# A nanobody against a bacterial DUF481 domain-containing protein

Target, a bacterial DUF481 domain-containing protein: MKKILLLSLATASFLMAAEKMDAFISHSELGFNKTDGNTDTTTLNLDAKAEKNWGRHAAIASIDGQYAKNKGVESKNKFVAELNYDYVLTHELSLNYLAGYKDDKFSRFDYQIYTGPGAKYLVFKDDIHNLTLDGNLLYAKDAIATVNYDGAGDIIEYPNPDNTATVTSTPSYTESYAAYRLRGVYERQLLENLKFGQELSYRSSFKDQGNFFIYSKTGLSTKLSTLFSAGMSYKVDYVNLPGDKEKADTTLTANLIMDY

Starting nanobody, numbered sequentially along its chain: QVQLQESGGGLVQPGGSLRLSCAASGSVIIQSNVGWYRQTPGNQRELVATITAKGTTKYADSLKGRFTISRENAENTVYLQMNSLKPEDTAIYYCKYDGGIQFFADIYYWGQGTQVTVSS

Modelled complex:
Amino acid sequence: MKKILLLSLATASFLMAAEKMDAFISHSELGFNKTDGNTDTTTLNLDAKAEKNWGRHAAIASIDGQYAKNKGVESKNKFVAELNYDYVLTHELSLNYLAGYKDDKFSRFDYQIYTGPGAKYLVFKDDIHNLTLDGNLLYAKDAIATVNYDGAGDIIEYPNPDNTATVTSTPSYTESYAAYRLRGVYERQLLENLKFGQELSYRSSFKDQGNFFIYSKTGLSTKLSTLFSAGMSYKVDYVNLPGDKEKADTTLTANLIMDY
Amino acid sequence: QVQLQESGGGLVQPGGSLRLSCAASGSVIIQSNVGWYRQTPGNQRELVATITAKGTTKYADSLKGRFTISRENAENTVYLQMNSLKPEDTAIYYCKYDGGIQFFADIYYWGQGTQVTVSS
């Protein structure tokens, strides 16, 4: 009995130690706003990221969702999902593979896909601030959405659930091209309990340098507890060749933030 | 969660030495900053030493010359070598990991602590 118990304790300790050698990190931001009365609005903002580390490997999954409705009619509907695989080479340098998907109902695209290898570089990190840069070479595919016109020749914008006014429409199609993305993330502790963050990315086509996309996220956050923070974020999505849409799409939200 | 495992504490006579180690799950220490802190009963934790991913070290002024922090990439481990120990160094020693690379993340992970006792 004592030998079996000792072996069982050793086995359990080994399994627990092996399980503890994996790392899992997550970050979530949720913003929600609803108004009624003279204006009827609903706004939802979601960022989520999960990372698992084992040895020199990391797998990172992230999503960014933005939804808005005004007086029962959608005014924003955007979703971005990214998967990243990292292999740590040095204290500063990692190899990376990126796969991304973007779906914006209020853009000229039905969807966009971008995937390819790259590198991440940790420029500096201390107890006050940090900066990370990454870059990828990409295969990109844009699905160009149909444009619908009414009998007067005016564009019928999304949402168009019944499609009852459409008289003519353009064909949908896809375009594939080589692209690249450069991205930077900076964070700084401004005050004892106030943190600033800035993300900026630039993605562009090698075939047509005017076909580029910029994303900016600026934020402030303050710790509420070990797990939770409160913050504000300002997101800008910029499309240089937007078709009949606006180039810039901006969103300001107040968020509840969870890190664990 | 990042999980930290400290070891190397114990009882030692004045003038003796101990080597503390802090192992972290995954590869997070390789590209992370790590610190050692200590705490006596009734007091706040105080900084002992930090080491950046690149190997830059900083020490509390009062511990200059006696303690050395180092890192070992192959073992995903950070060490604190403590020499010329004094009774004043008696404390629980904690490893602190500066969290992962996440936007707006202000995540710090602490180990369970290891007791160091210096008595004659």

Every structure and binding effect described here was predicted by computation, not measured.

## 1. Position 30

In the presence of isoleucine 30 to histidine, in CDR1, predicted binding appeared greatly diminished. Ile30 had rested against target Val88, Thr90 and His91, whereas the mutant could not be placed reliably. A polar ring probably suited this partly hydrophobic patch less well.

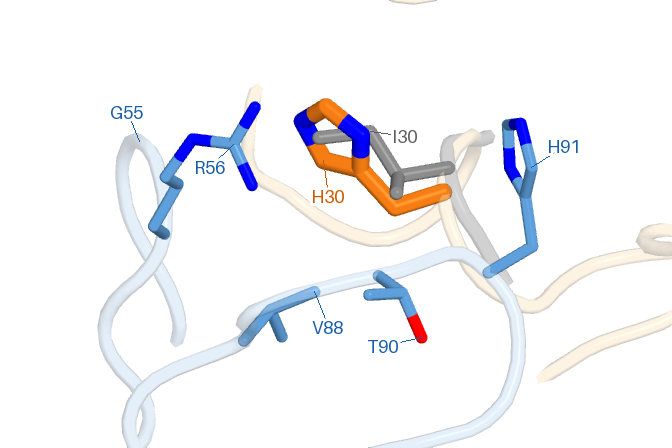
Isoleucine 30 to histidine near target Val88, Thr90 and His91, with the old side chain gray, the new one orange and target residues blue. Here and below, any dashes link polar atoms that lie close in one sampled model; some don't hold up in repeat predictions, and the text doesn't count them.

## 2. Positions 26 and 108

Incorporating glycine 26 to aspartate and tyrosine 108 to histidine reduced predicted affinity, leaving no dependable model of the complex. Gly26, in CDR1, had grazed target Asp22 and Trp54, where a charged side chain may have been unwelcome. Tyr108, in CDR3, had made no consistent contact, but neither change was tested alone.

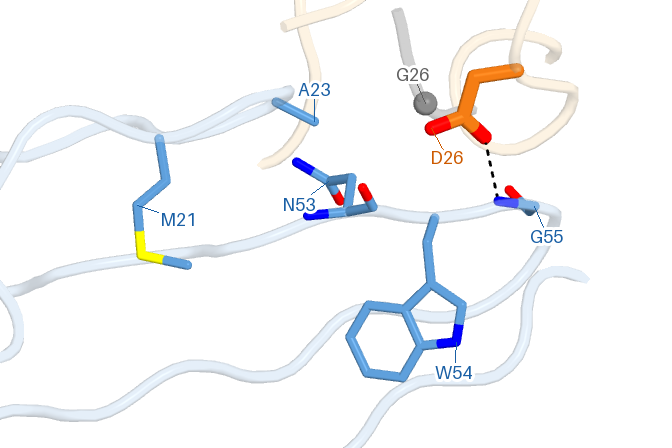
Glycine 26 to aspartate near target Ala23, Asn53, Trp54 and Gly55.

## 3. Positions 33 and 99

After asparagine 33 to arginine and glycine 99 to aspartate, the binder showed a large predicted loss in affinity and no reliable binding position. Asn33 in CDR1 and Gly99 in CDR3 had both hydrogen-bonded to target Lys125. Either bulkier, charged replacement could have disturbed that arrangement.

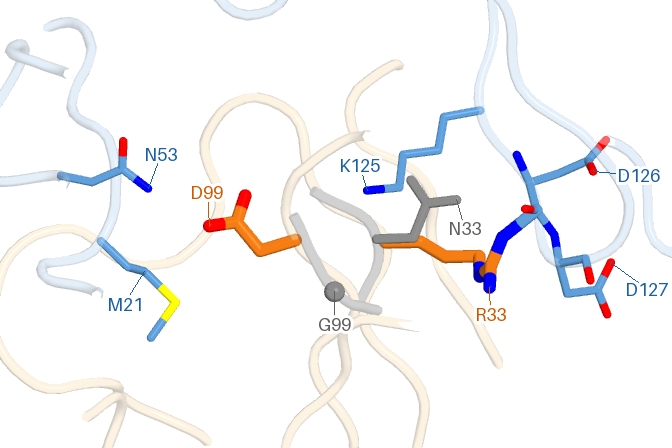
Asparagine 33 to arginine and glycine 99 to aspartate, with target Lys125, Asp126 and Asp127.

## 4. Position 107

In the presence of isoleucine 107 to histidine, in CDR3, predicted binding appeared enhanced. Ile107 had lain against target Ile25, while the histidine only brushed target Glu187, so its own contacts did not explain the gain. The loop may have settled differently: binder Asp106 gained a salt bridge to target Lys223, and binder Ala105 met target His27. This mutant became the running best.

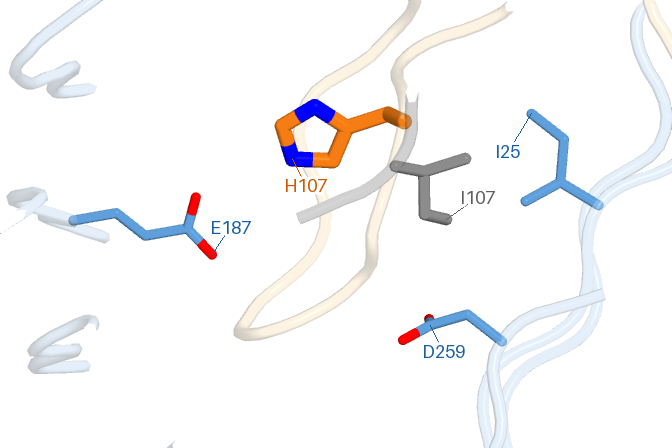
Isoleucine 107 to histidine near target Ile25, Glu187 and Asp259.

## 5. Positions 32, 53, 98 and 104

Incorporating serine 32 to alanine, alanine 53 to proline, aspartate 98 to tyrosine and phenylalanine 104 to leucine boosted predicted affinity. Binder position 32 remained marginal to the interface, while Pro53, in CDR2, added packing against target Leu122 and Lys125. In CDR3, Tyr98 still leaned on that lysine but gave up the aspartate's salt bridge. Leu104 lay along target Lys195, Phe196 and Gly219 to Ser221, where phenylalanine had covered Gly197 and Gly219. The contributions could not be separated here, and all four changes were carried forward.

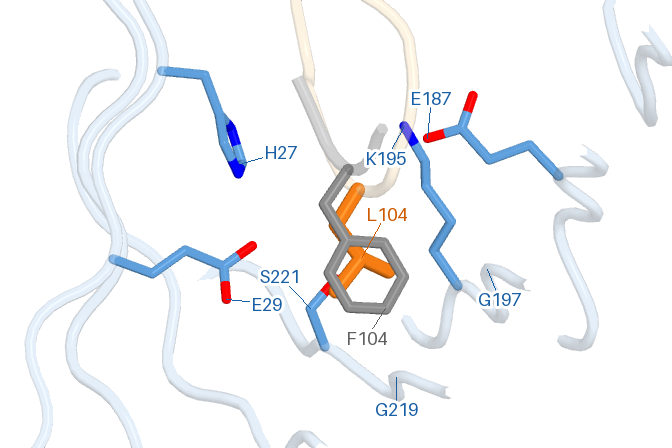
Phenylalanine 104 to leucine near target Glu187, Lys195, Gly219 and Ser221.

## 6. Position 103

After phenylalanine 103 to histidine, in CDR3, the binder showed a predicted loss in affinity relative to the running best. Phe103 had covered target Gly197 to Glu199, Lys217 and Thr218, with backbone hydrogen bonds to target His27 and Glu187. Histidine held no lasting contact. A strand glycine leaves an open surface that probably favored the larger, nonpolar ring.

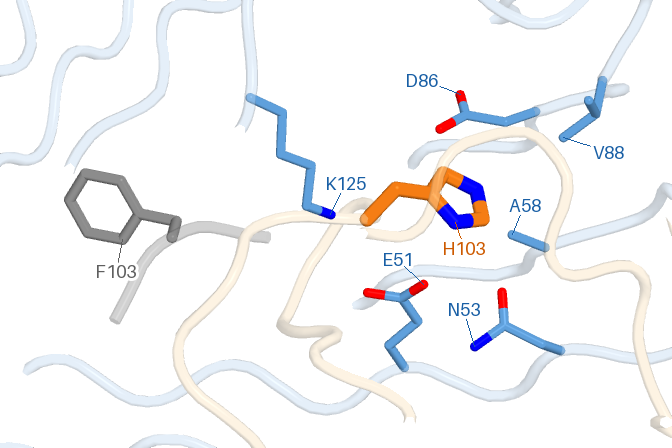
Phenylalanine 103 to histidine, with the old binder laid onto the new pose, near target Glu51, Asn53 and Val88.

## 7. Position 104

In the presence of leucine 104 to glutamine, predicted binding appeared diminished. Glutamine kept the backbone hydrogen bond to target Glu187 but exchanged leucine's broad footprint for packing on target Lys217. Its polar amide was presumably a poorer cover for the strands.

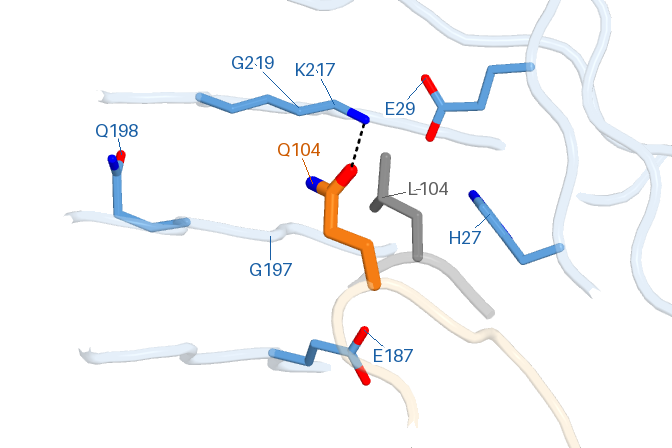
Leucine 104 to glutamine near target His27, Glu187, Lys217 and Gly219.

## 8. Positions 105 and 108

Incorporating alanine 105 to leucine and tyrosine 108 to leucine reduced predicted affinity. Ala105 had made backbone hydrogen bonds to target Glu187 and Lys195. Leu105 lost these and reached toward target Ile25, Lys49 and Glu51, suggesting that its bulk displaced CDR3. Binder position 108 stayed clear of the target, although an indirect effect remained possible.

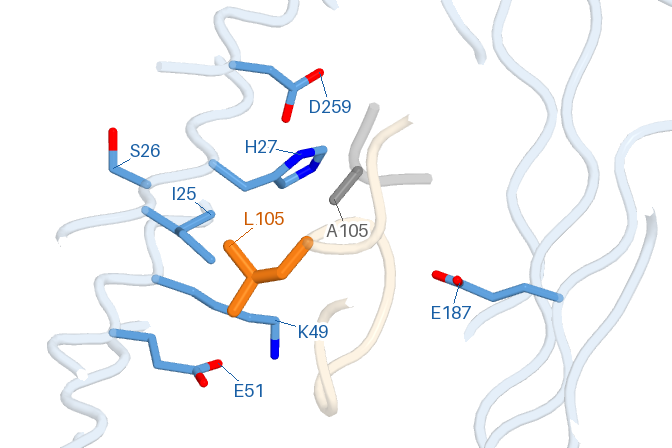
Alanine 105 to leucine near target Ile25, His27, Lys49 and Glu51.

## 9. Position 30

After isoleucine 30 to histidine, now made in the running best, the binder showed a predicted loss in affinity. Histidine retained contact with target Val88 and a backbone hydrogen bond to target His91, but lost the packing against Thr90 and His91. As in the first mutant, the branched aliphatic side chain seemed the better fit.

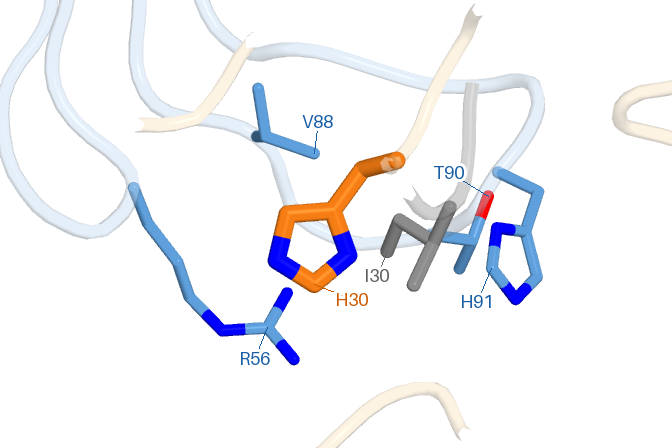
Isoleucine 30 to histidine near target Arg56, Val88, Thr90 and His91.

## 10. Position 104

In the presence of leucine 104 to phenylalanine, predicted binding appeared diminished. The ring shifted from leucine's site to target Gly197, Gln198 and Lys217, which binder Phe103 also used, and Phe103 lost contact with target Thr218. This reversal isolated a benefit of leucine, probably because it complemented its neighbor instead of crowding it.

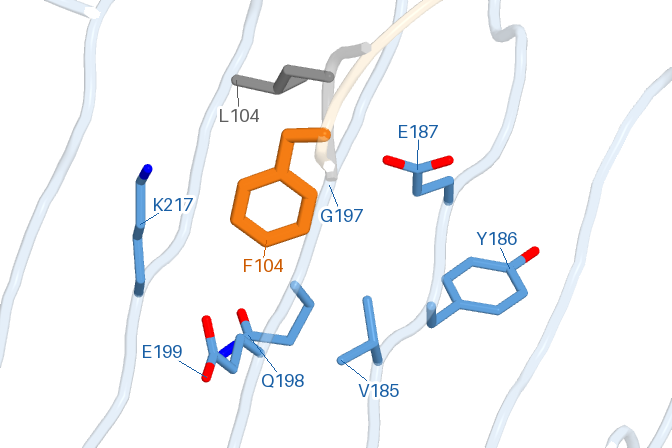
Leucine 104 to phenylalanine near target Gly197, Gln198 and Lys217.

## 11. Position 99

Incorporating glycine 99 to proline reduced predicted affinity. Only a faint contact with target Lys125 disappeared at this position, too little to explain the result. Proline's rigid backbone may have restricted CDR3.

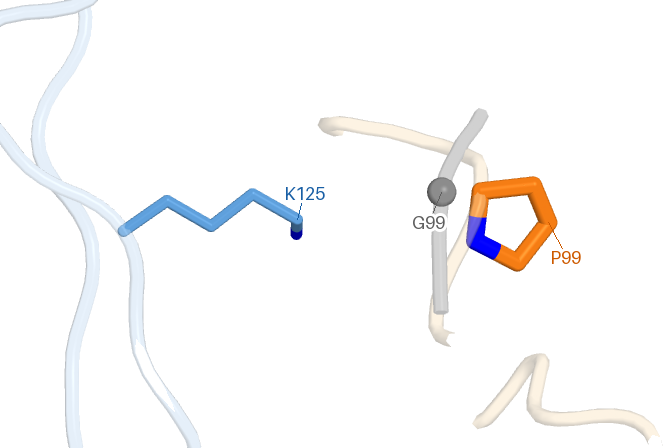
Glycine 99 to proline near target Lys125.

## 12. Positions 98, 100, 104 and 107

After tyrosine 98 to leucine, glycine 100 to tyrosine, leucine 104 to histidine and histidine 107 to serine, the binder showed a large predicted loss in affinity. Binder position 98 moved from target Lys125 to Asp127, and position 100 remained peripheral. His104 kept only its backbone hydrogen bond to target Glu187. Ser107 lost the contacts with target Ile25, Ser26 and Asp259 that histidine had by then acquired. Reduced packing across CDR3 was a plausible cause, but no single change could be blamed.

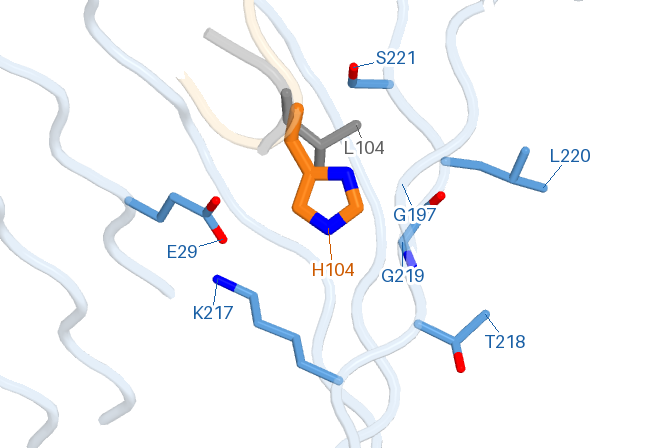
Leucine 104 to histidine near target Gly197, Gly219, Leu220 and Ser221.

## 13. Positions 54, 100, 105 and 106

In the presence of lysine 54 to isoleucine, glycine 100 to tryptophan, alanine 105 to tryptophan and aspartate 106 to asparagine, predicted binding appeared greatly diminished, with no trustworthy placement. Lys54, in CDR2, had touched target Glu92 and hydrogen-bonded to the Val123 backbone, while Asp106 had paired with target Lys223. Removing these charges or forcing tryptophans into small CDR3 positions could each have been responsible.

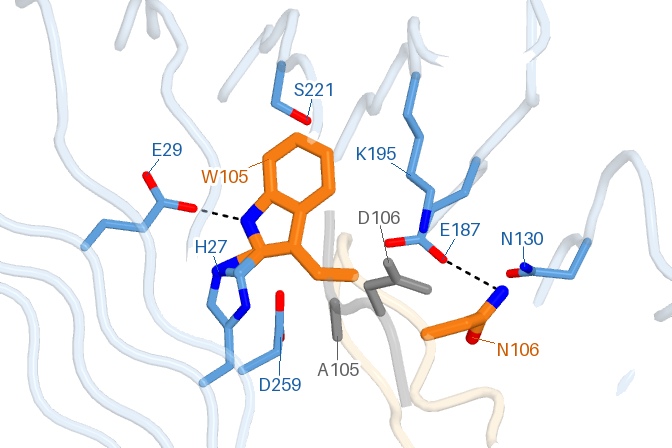
Alanine 105 to tryptophan and aspartate 106 to asparagine, near target His27, Glu187, Lys195 and Asp259.

## 14. Positions 105 and 107

Incorporating alanine 105 to serine and histidine 107 to tyrosine boosted predicted affinity. Ser105 hydrogen-bonded to target His27, which alanine had merely touched, and kept the backbone bond to Lys195 though not to Glu187. Tyr107 preserved histidine's contacts and extended to target Tyr260, packing against it and hydrogen-bonding to its backbone. A small hydroxyl group and a longer aromatic side chain may both have helped, and the two were kept together.

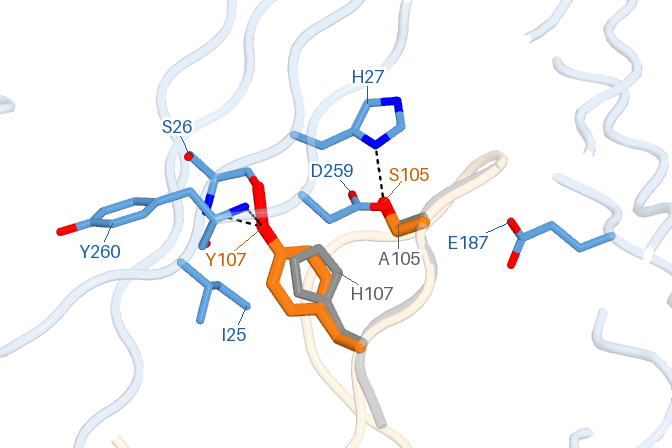
Histidine 107 to tyrosine and alanine 105 to serine, near target Ile25, Ser26, His27 and Tyr260.

## What the predictions favored

The last mutant was the best overall, with a confidently modelled interface and far better predicted binding than the start. It differed from the start by Ala32, Pro53, Tyr98, Leu104, Ser105 and Tyr107.

Final sequence: QVQLQESGGGLVQPGGSLRLSCAASGSVIIQANVGWYRQTPGNQRELVATITPKGTTKYADSLKGRFTISRENAENTVYLQMNSLKPEDTAIYYCKYYGGIQFLSDYYYWGQGTQVTVSS

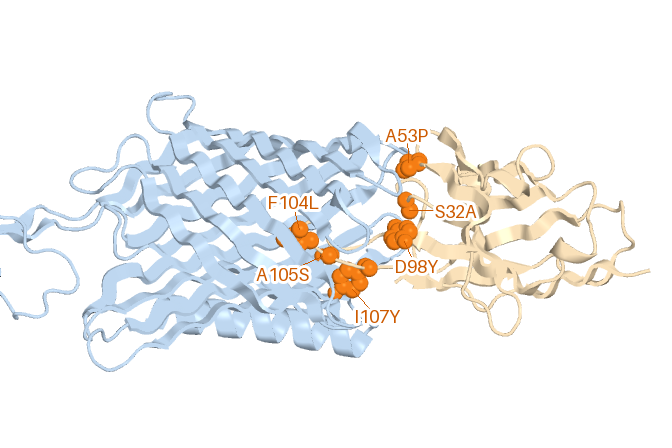
The final complex, with the target pale blue, the binder pale orange and side chains that differ from the start as orange spheres.

The predictions favored a CDR3 lying across the target's strands, held by backbone hydrogen bonds to Glu187, Lys195 and Asp259. The clearest side-chain preferences were binder Phe103 over target Gly197, Leu104 beside target Gly219 and, in CDR1, Ile30 against target Val88.

On evidence from combined changes, they also favored a small residue at binder position 105 near target His27, an acid at 106 facing target Lys223, and tyrosine at 107 between target Ile25 and Tyr260. Binder Gln31, Ile101 and Gln102 made substantial contacts but were never varied.

The changes to avoid were polar replacements at binder positions 30, 103 and 104, a second phenylalanine at 104, proline at 99 and, less certainly, bulk at 105.